Designing an antibody Fv against ComGG

ComGG is a competence protein of Bacillus subtilis, part of the machinery for taking up DNA. The site considered here is a surface made mostly of strands, with a few loop residues, where charged, polar and aromatic side chains are mixed.

Target sequence: QYISRCMFEKETKELYIGENLLQNGVLLSIRHVLEERKGQEGTQQFLYGRVSYYIHDTSIKEQKEINLRVSTDSGTERTAQIVFDQKQKKLLRWTE

Starting antibody: VH: QVQLQESGPGLVKPSETLSLTCTVSGFSSEFDEDHWVRQAPGKGLEWLGVIDPDGRTKYNTPFTSRLTISVDTSKNQFSLKLSSVTAADTAVYYCARGDDYRSEHWGQGTLVTVSS VL: EIVLTQSPDFQSVTPKEKVTITCRASQSIFKFLHWYQQKPDQSPKLLIKHANTLESGIPSRFSGSGSGTDFTLTINSLEAEDAATYYCQQGLKYPLTFGQGTKLEIK

Modelled complex:
Amino acid sequence: QYISRCMFEKETKELYIGENLLQNGVLLSIRHVLEERKGQEGTQQFLYGRVSYYIHDTSIKEQKEINLRVSTDSGTERTAQIVFDQKQKKLLRWTE
Amino acid sequence: QVQLQESGPGLVKPSETLSLTCTVSGFSSEFDEDHWVRQAPGKGLEWLGVIDPDGRTKYNTPFTSRLTISVDTSKNQFSLKLSSVTAADTAVYYCARGDDYRSEHWGQGTLVTVSS
Amino acid sequence: EIVLTQSPDFQSVTPKEKVTITCRASQSIFKFLHWYQQKPDQSPKLLIKHANTLESGIPSRFSGSGSGTDFTLTINSLEAEDAATYYCQQGLKYPLTFGQGTKLEIK
Repeated sequence: QYISRCMFEKETKELYIGENLLQNGVLLSIRHVLEERKGQEGTQQFLYGRVSYYIHDTSIKEQKEINLRVSTDSGTERTAQIVFDQKQKKLLRWTE
Repeated sequence: QVQLQESGPGLVKPSETLSLTCTVSGFSSEFDEDHWVRQAPGKGLEWLGVIDPDGRTKYNTPFTSRLTISVDTSKNQFSLKLSSVTAADTAVYYCARGDDYRSEHWGQGTLVTVSS
Repeated sequence: EIVLTQSPDFQSVTPKEKVTITCRASQSIFKFLHWYQQKPDQSPKLLIKHANTLESGIPSRFSGSGSGTDFTLTINSLEAEDAATYYCQQGLKYPLTFGQGTKLEIK
């Protein structure tokens, strides 16, 4: 019982950490695009893990495709792809 | 800039343990991870495993019971041990380093022959 | 495990011609696809990362394209020094996997 409860709480915390890192990665990548920083990639270490992203041009000049990876300190990996329109400042697509 | 060098015996007997060391020099990103990749004569590249700076490892599925990768940060070295080798383990073994699940820097490779 | 299948396995090519090599993934890998070149008796060398970004120092005659499951490496106007085996590699998740390789030779 106690072991099962601890495992459930640990899994729930891990999911929350992964989601938080992914949201932060999306925000960082959008900021990179909006600030017109040089380069096509970025990596940021956070308290519970890290995020990395890679920005690609699309056939629509103002739209960027961004591929993200999230790695928690405990070993969970997640990836996502977004499409962001920098003129409208809108997130058009999010695929995991 | 980053340079990797494999070292170890070139001949190993069947059923014994293959042991290699990679010595790394030069500047590296804090996010770089260390990989072992092998290539049997005339064949393609086969990823064996990786170790991160914290010592966490991931191994390719066929090798999970036989492979150990370790790191010695004080010597800027990481190592491979593959137990219970057979002739099928004869290959050139490469160490490599890179970030984000890719290998940007490679050693020159070392041939290890498994033979009676 | 993500399987990468390259085509063709082997190609003999006249200098100055365009060469196209394909890599197909068994599932979507977004753009987490990298290309390596291995010249005879040499270590692999990273050519292209994230499907279409050339590494520093790689000649502009090399280009990459694709997303999802279908990827292409193109050499516009082949040079003699490009005779090598080319591998795609997926970087989406462990275990990392390579395609079986495409060997290019000069006619």

All structures and outcomes here are computed, so each change in binding is a prediction rather than a measurement. Antibody residues carry H: for the heavy chain or L: for the light chain, and residues without a prefix belong to the target. Numbering is sequential along each chain.

The first design changes L:Lys31 to Asn in CDR-L1 and L:Asn52 to Leu in CDR-L2. The lysine lies against His56 and forms a salt bridge with Glu65, while the asparagine hydrogen-bonds to His56. Predicted affinity is lower than for the starting antibody. L:Asn31 takes over the bond to His56 and touches Asn67, and L:Leu52 rests on His56. The lost salt bridge may be the cost, though the two mutations are not separated.

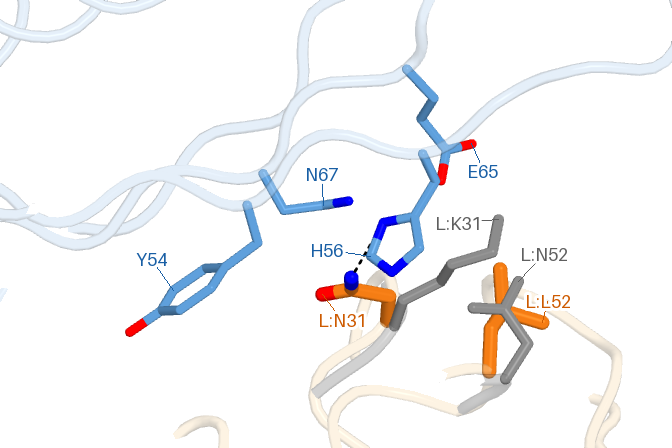
L:Lys31 to Asn and L:Asn52 to Leu, with old side chains in gray, new ones in orange, and target residues Tyr54, His56, Glu65 and Asn67 in blue. Each close-up shows one of several predicted models, with close polar atoms joined by dashes; some don't hold up in repeat predictions, and the text doesn't count them.

L:Phe30 to Asn replaces a CDR-L1 ring that covers Thr79, Ala80, Gln81, Thr95 and Glu96. By the model, this design is less likely to bind than the start. The asparagine only grazes Asn67 and Thr79. New heavy-chain contacts, including a salt bridge from H:Glu33 to Arg50, apparently cannot make up for the surface the ring covered.

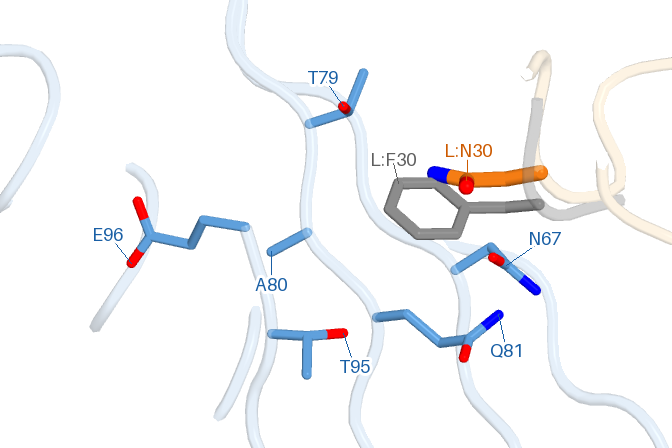
L:Phe30 to Asn, shown with Thr79, Ala80, Gln81, Thr95 and Glu96.

The next design combines H:Phe31 to Tyr, H:Tyr101 to Asp, L:Lys31 to Tyr and L:His50 to Tyr. In the starting antibody, H:Phe31 in CDR-H1 meets Thr43 and Arg50, H:Tyr101 in CDR-H3 meets Arg69 and Glu77, L:Lys31 meets His56 and Glu65, and L:His50 in CDR-L2 meets Tyr54. Predicted affinity is far lower. The model cannot place the antibody reliably, so contacts cannot show which mutation is responsible.

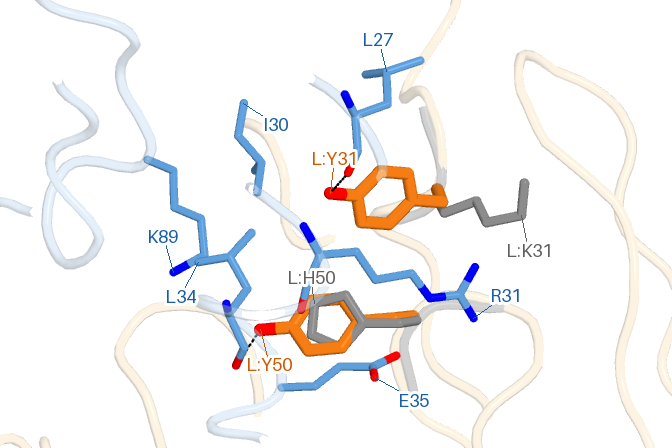
L:Lys31 to Tyr and L:His50 to Tyr, with the old binder laid onto the new pose, near Leu27, Ile30, Arg31, Leu34, Glu35 and Lys89.

Made alone, H:Tyr101 to Asp removes a ring that lies against Arg69 and Glu77 and hydrogen-bonds to the latter. The model finds this design far less likely to bind and gives it no dependable pose. A plausible cause is repulsion between the new carboxylate and Glu77.

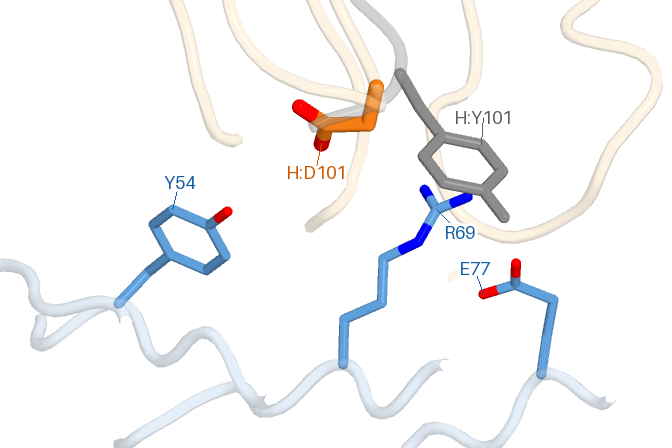
H:Tyr101 to Asp, shown with Tyr54, Arg69 and Glu77.

H:Arg56 to Asn in CDR-H2 is paired with L:Lys49 to Trp in the framework. The arginine hydrogen-bonds to the backbone of Asp73, and the lysine forms a salt bridge with Glu41. Predicted affinity is far lower than at the start, and the binding geometry is uncertain. Losing those polar contacts or having to fit a bulky indole could each contribute.

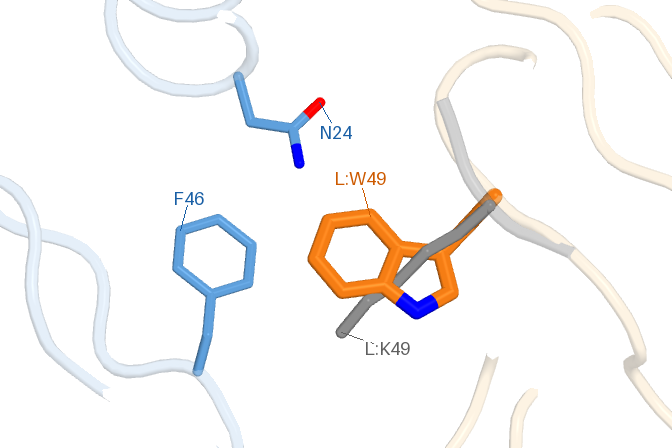
L:Lys49 to Trp, with the old binder laid onto the new pose, near Asn24 and Phe46.

L:Phe30 to Gln puts a longer amide in place of the ring over Thr79, Ala80, Gln81, Thr95 and Glu96. The design is less likely to bind, by the model. Glutamine hydrogen-bonds to Thr79, but L:Phe32 loses its packing with Asn67 and L:Leu92 its packing with Thr79. A hydrogen bond seems a poor exchange for broad contact here.

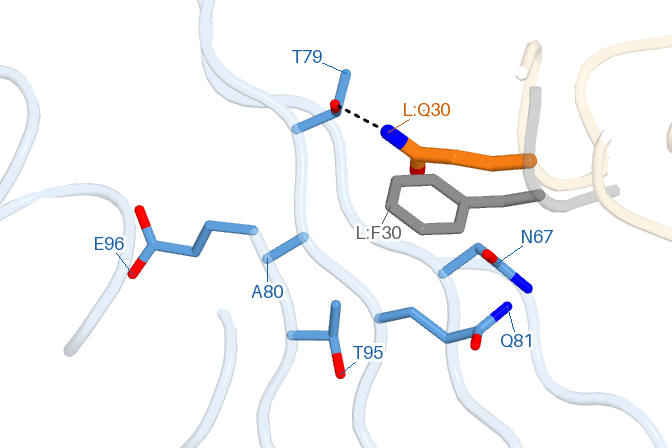
L:Phe30 to Gln, shown with Asn67, Thr79, Ala80, Gln81, Thr95 and Glu96.

Another design brings together H:Phe31 to Asp, H:Tyr101 to Phe, L:Phe30 to Asn and L:Gly91 to Ser. The original rings sit on Thr43 and Arg50, on Arg69 and Glu77, and on the patch around Ala80, respectively, while the CDR-L3 glycine bonds to Arg69 through its backbone. Predicted affinity is far lower, and no trustworthy pose emerges. L:Phe30 to Asn is unfavorable alone, and the other mutations probably add to that loss.

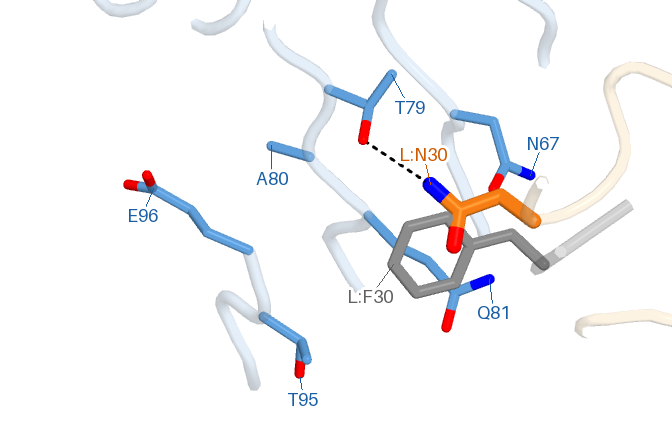
L:Phe30 to Asn, shown with Asn67, Thr79, Ala80, Gln81, Thr95 and Glu96.

L:Phe30 to Leu comes with L:Thr53 to Asn. The ring covers the patch around Ala80, whereas the CDR-L2 threonine has no consistent partner. Predicted affinity is lower. Leucine only brushes Asn67, Thr79, Ala80 and Gln81, and L:Asn53 scarcely reaches Gln40 and Glu41. Leucine may be too small for the patch, although its effect is not isolated.

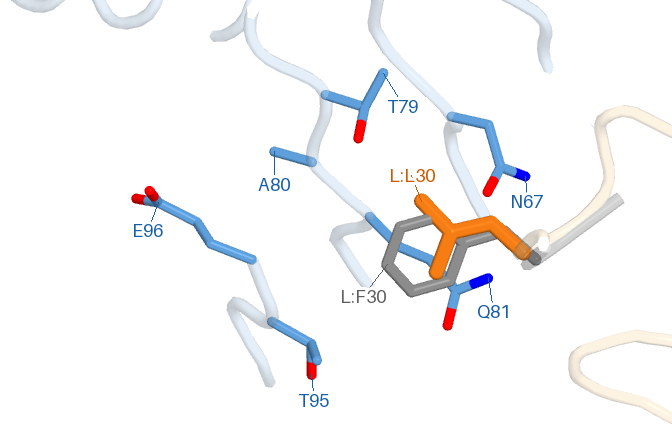
L:Phe30 to Leu, shown with Asn67, Thr79, Ala80, Gln81, Thr95 and Glu96.

Still working from the start, the next design makes H:Arg56 to His, H:Lys58 to Thr, H:Arg102 to Lys and L:His50 to Ser. Beforehand, H:Arg56 bonds to the Asp73 backbone, H:Lys58 grazes Gly75, H:Arg102 has no stable contact, and L:His50 rests on Tyr54. By the model, the result is far less likely to bind. H:Lys102 bonds to Tyr54, and L:Ser50 touches Tyr54 and bonds to His56. However, both mutated CDR-H2 residues disengage, and L:Phe30 loses Ala80, Gln81 and Thr95. These losses likely outweigh the added polar contacts.

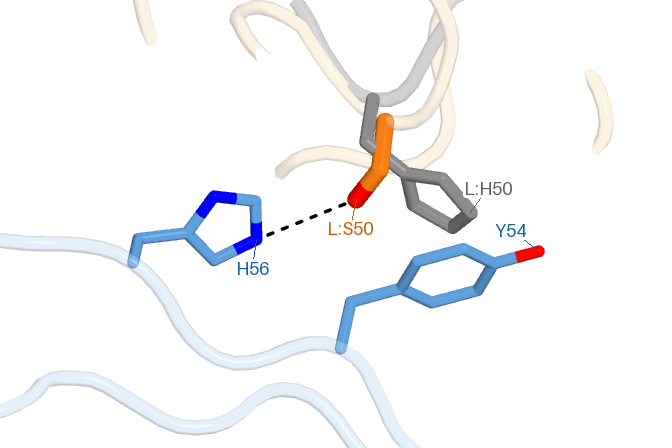
L:His50 to Ser, shown with Tyr54 and His56.

H:Lys58 to Tyr and L:His50 to Phe replace a lysine that skims Gly75 and a histidine that lies on Tyr54. Predicted affinity is far lower. H:Tyr58 finds no lasting partner, L:Phe50 keeps Tyr54 and adds a backbone hydrogen bond with His56, and L:Phe30 loses Ala80. Such modest changes do not explain so large a drop.

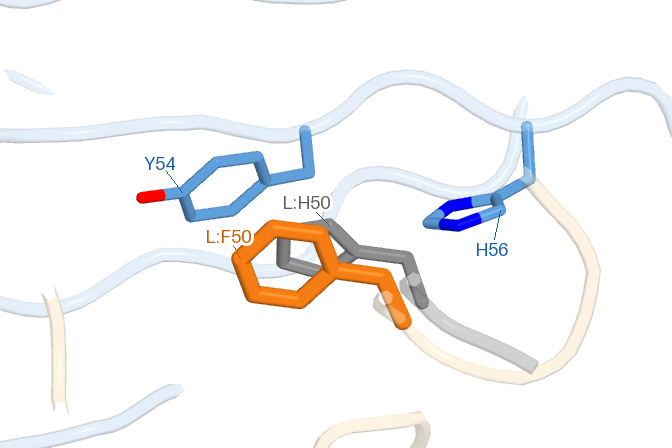
L:His50 to Phe, shown with Tyr54 and His56.

H:Tyr101 to Arg puts a positive charge where the ring meets Arg69 and Glu77. The model rates this design less likely to bind. The arginine forms a salt bridge with Glu77 but also presses against the positive Arg69, and the bridge from L:Lys49 to Glu41 disappears. With opposite target charges so close together, either charge at H:101 probably meets some repulsion.

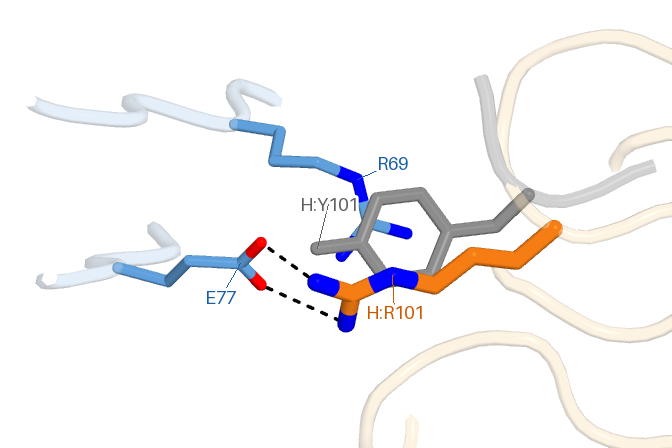
H:Tyr101 to Arg, shown with Arg69 and Glu77.

The next mutations are H:Phe31 to Arg, L:Phe32 to Asp, L:Thr53 to Trp and L:Leu92 to His. H:Phe31 touches Thr43 and Arg50, L:Phe32 spans Asn67, Arg69 and Thr79, and L:Thr53 has no regular contact. L:Leu92 touches Thr79 and bonds to Arg69 through its backbone. Predicted affinity is slightly lower. H:Arg31 bonds to Thr43, L:Asp32 pairs with Arg69, L:Trp53 spreads over Gln40, Glu41, Tyr54 and His56, and L:His92 adds a bond to Thr79. These gains may be offset by the loss of the L:Phe32 ring and of the salt bridges from H:Asp100 to Arg69 and L:Lys49 to Glu41.

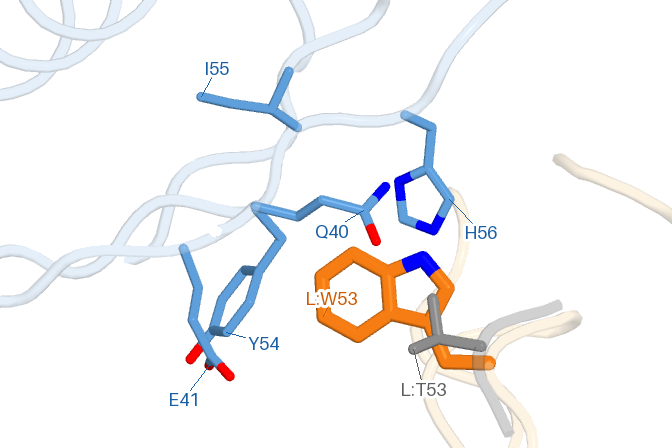
L:Thr53 to Trp, shown with Gln40, Glu41, Tyr54, Ile55 and His56.

H:Tyr101 to Asn exchanges the ring on Arg69 and Glu77 for a small neutral amide. The design is slightly more likely to bind, by the model, and replaces the start as the best design so far. Asparagine hardly touches Arg69, and some light-chain contacts loosen, but H:Arg56 gains a salt bridge with Asp73 and H:Phe31 a backbone bond to Arg50. The benefit may come from those shifts elsewhere, with the neutral side chain avoiding the repulsion proposed for Asp and Arg.

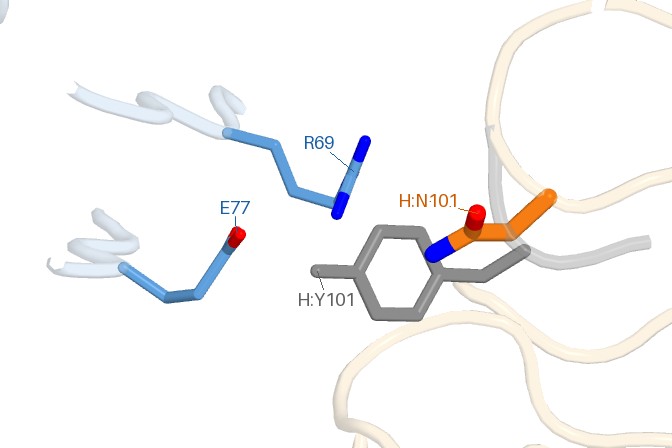
H:Tyr101 to Asn, shown with Arg69 and Glu77.

On that background come H:Arg56 to Lys, H:Asn101 to Tyr, H:Ser103 to Met and L:Leu92 to Lys. The arginine engages Asp73, the asparagine grazes Arg69, the serine has no persistent contact, and the leucine rests on Thr79. Predicted affinity is higher, and all four mutations carry forward. H:Tyr101 recovers its original contacts, and L:Lys92 hydrogen-bonds to Thr79 and, through its backbone, to Arg69. H:Lys56 keeps only the bond to the Asp73 backbone, and H:Met103 has no firm partner. Nearby, H:Asp99 pairs with Arg50 and H:Asp100 engages Tyr54. A fuller network around Arg69 and Thr79 may explain the gain, but no single mutation can take the credit.

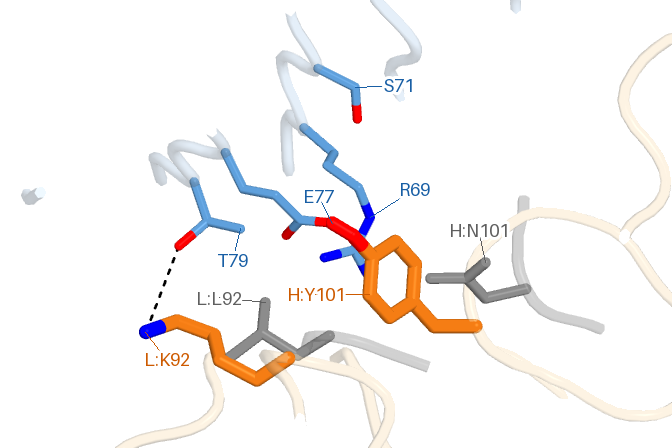
L:Leu92 to Lys and H:Asn101 to Tyr, shown with Arg69, Ser71, Glu77 and Thr79.

The following design makes H:Glu33 to Leu, H:Asp99 to Lys, L:Phe30 to Ile and L:Phe32 to Tyr. H:Glu33 has no stable contact, H:Asp99 pairs with Arg50, L:Phe30 covers the patch around Ala80, and L:Phe32 touches Tyr54, Asn67, Arg69 and Thr79. Predicted affinity is essentially unchanged, and the mutations are not kept. H:Leu33 remains unengaged, L:Ile30 makes only glancing contact, and L:Tyr32 retains Arg69 and Thr79. Meanwhile H:Lys99 touches Glu41 and H:Arg102 forms a salt bridge with it, which may balance the reduced light-chain packing.

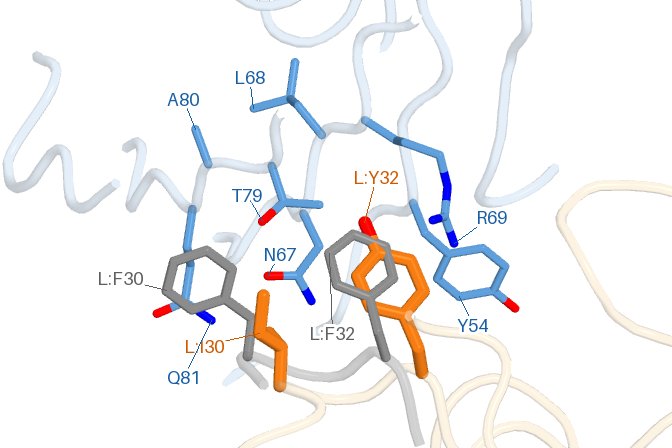
L:Phe32 to Tyr and L:Phe30 to Ile, shown with Tyr54, Asn67, Arg69, Thr79, Ala80 and Gln81.

L:Asn52 to Asp alters a residue that now only brushes His56. Predicted affinity is slightly higher, making this the best design so far. The aspartate hydrogen-bonds to His56, and L:Lys31 gains contact with Asn67. A carboxylate is probably a better acceptor for the histidine than the amide it replaces.

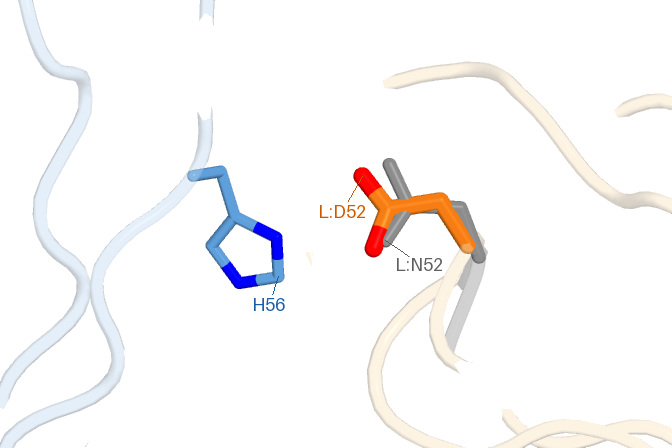
L:Asn52 to Asp, shown with His56.

H:Asp99 to Lys is then combined with L:Lys93 to Ser. The CDR-H3 aspartate forms a salt bridge with Arg50, while the CDR-L3 lysine has no lasting target contact. By the model, the design is slightly more likely to bind, and both mutations are kept. H:Lys99 and H:Arg102 now form salt bridges with Glu41, H:Asp100 moves its hydrogen bond from Tyr54 to Ser52, and H:Phe31 regains Thr43. Charge pairing at Glu41 is a plausible reason, though L:Ser93, which stays unengaged, could contribute indirectly.

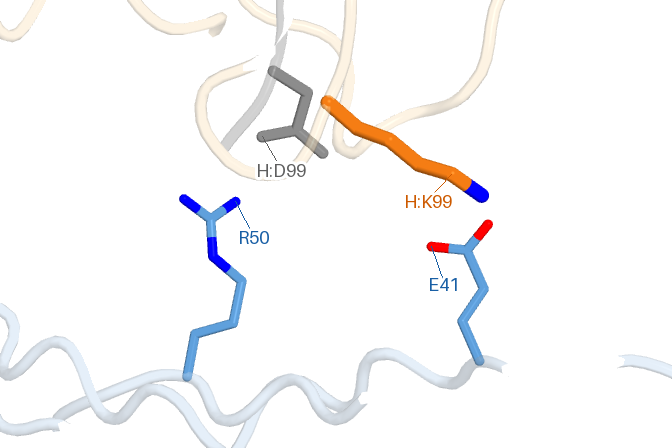
H:Asp99 to Lys, shown with Glu41 and Arg50.

H:Phe31 to Leu and L:Lys49 to Ile replace a ring on Thr43 and Arg50 and a lysine that now just skims Glu41 and Tyr54. Predicted affinity is lower, so neither is kept. The leucine holds only Arg50, and the isoleucine settles on Tyr54. The bonds from H:Lys56 to Asp73, H:Lys99 to Glu41 and H:Asp100 to Ser52 are lost, suggesting that the heavy chain sits less well.

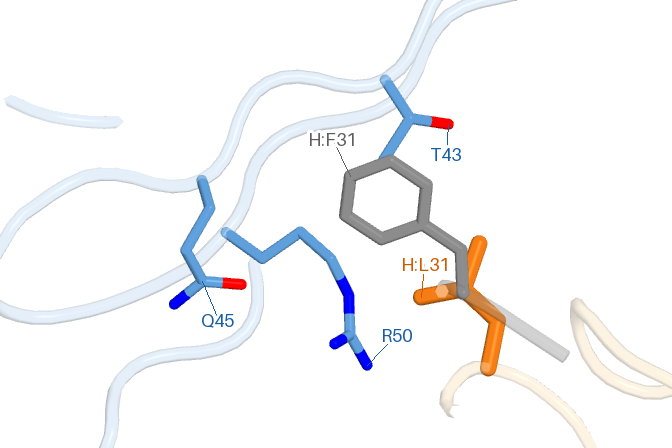
H:Phe31 to Leu, shown with Thr43, Gln45 and Arg50.

The best design overall differs from the start by H:Arg56 to Lys, H:Asp99 to Lys, H:Ser103 to Met, L:Asn52 to Asp, L:Leu92 to Lys and L:Lys93 to Ser. Its predicted affinity is far higher than the starting antibody's, and its interface is modelled with confidence.

Final sequence: VH: QVQLQESGPGLVKPSETLSLTCTVSGFSSEFDEDHWVRQAPGKGLEWLGVIDPDGKTKYNTPFTSRLTISVDTSKNQFSLKLSSVTAADTAVYYCARGKDYRMEHWGQGTLVTVSS VL: EIVLTQSPDFQSVTPKEKVTITCRASQSIFKFLHWYQQKPDQSPKLLIKHADTLESGIPSRFSGSGSGTDFTLTINSLEAEDAATYYCQQGKSYPLTFGQGTKLEIK

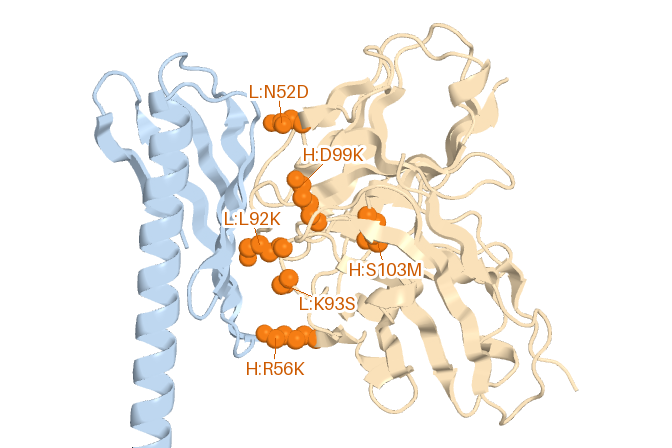
The whole final complex, with the target in pale blue, the binder in pale orange and side chains that differ from the start as orange spheres.

Against this target, the predictions favor aromatic packing supported by well-placed charges. Phenylalanine at L:30 covers the patch around Ala80, where amides do worse and aliphatic residues make little contact. Arg69 is held by L:Phe32, H:Asp100, H:Tyr101 and the backbone at L:91 and L:92. Position H:101 does best with tyrosine or asparagine, both neutral and able to hydrogen-bond. The predictions also favor aspartate at L:52 facing His56 and, on evidence from combined mutations, positive residues at H:99 and H:102 facing Glu41 and lysine at L:92 beside Thr79. The best design keeps long basic side chains at H:56 for Asp73 and at L:31 for Glu65.

The clearest things to avoid are a charge at H:101, especially a negative one, and a polar amide at L:30. H:Phe31, L:Lys49 and L:His50 are also worth keeping, since every design that changes them has lower predicted affinity, although none is changed alone. New contacts at a mutated position often come with losses elsewhere, so the predictions favor mutations that leave both chains well seated.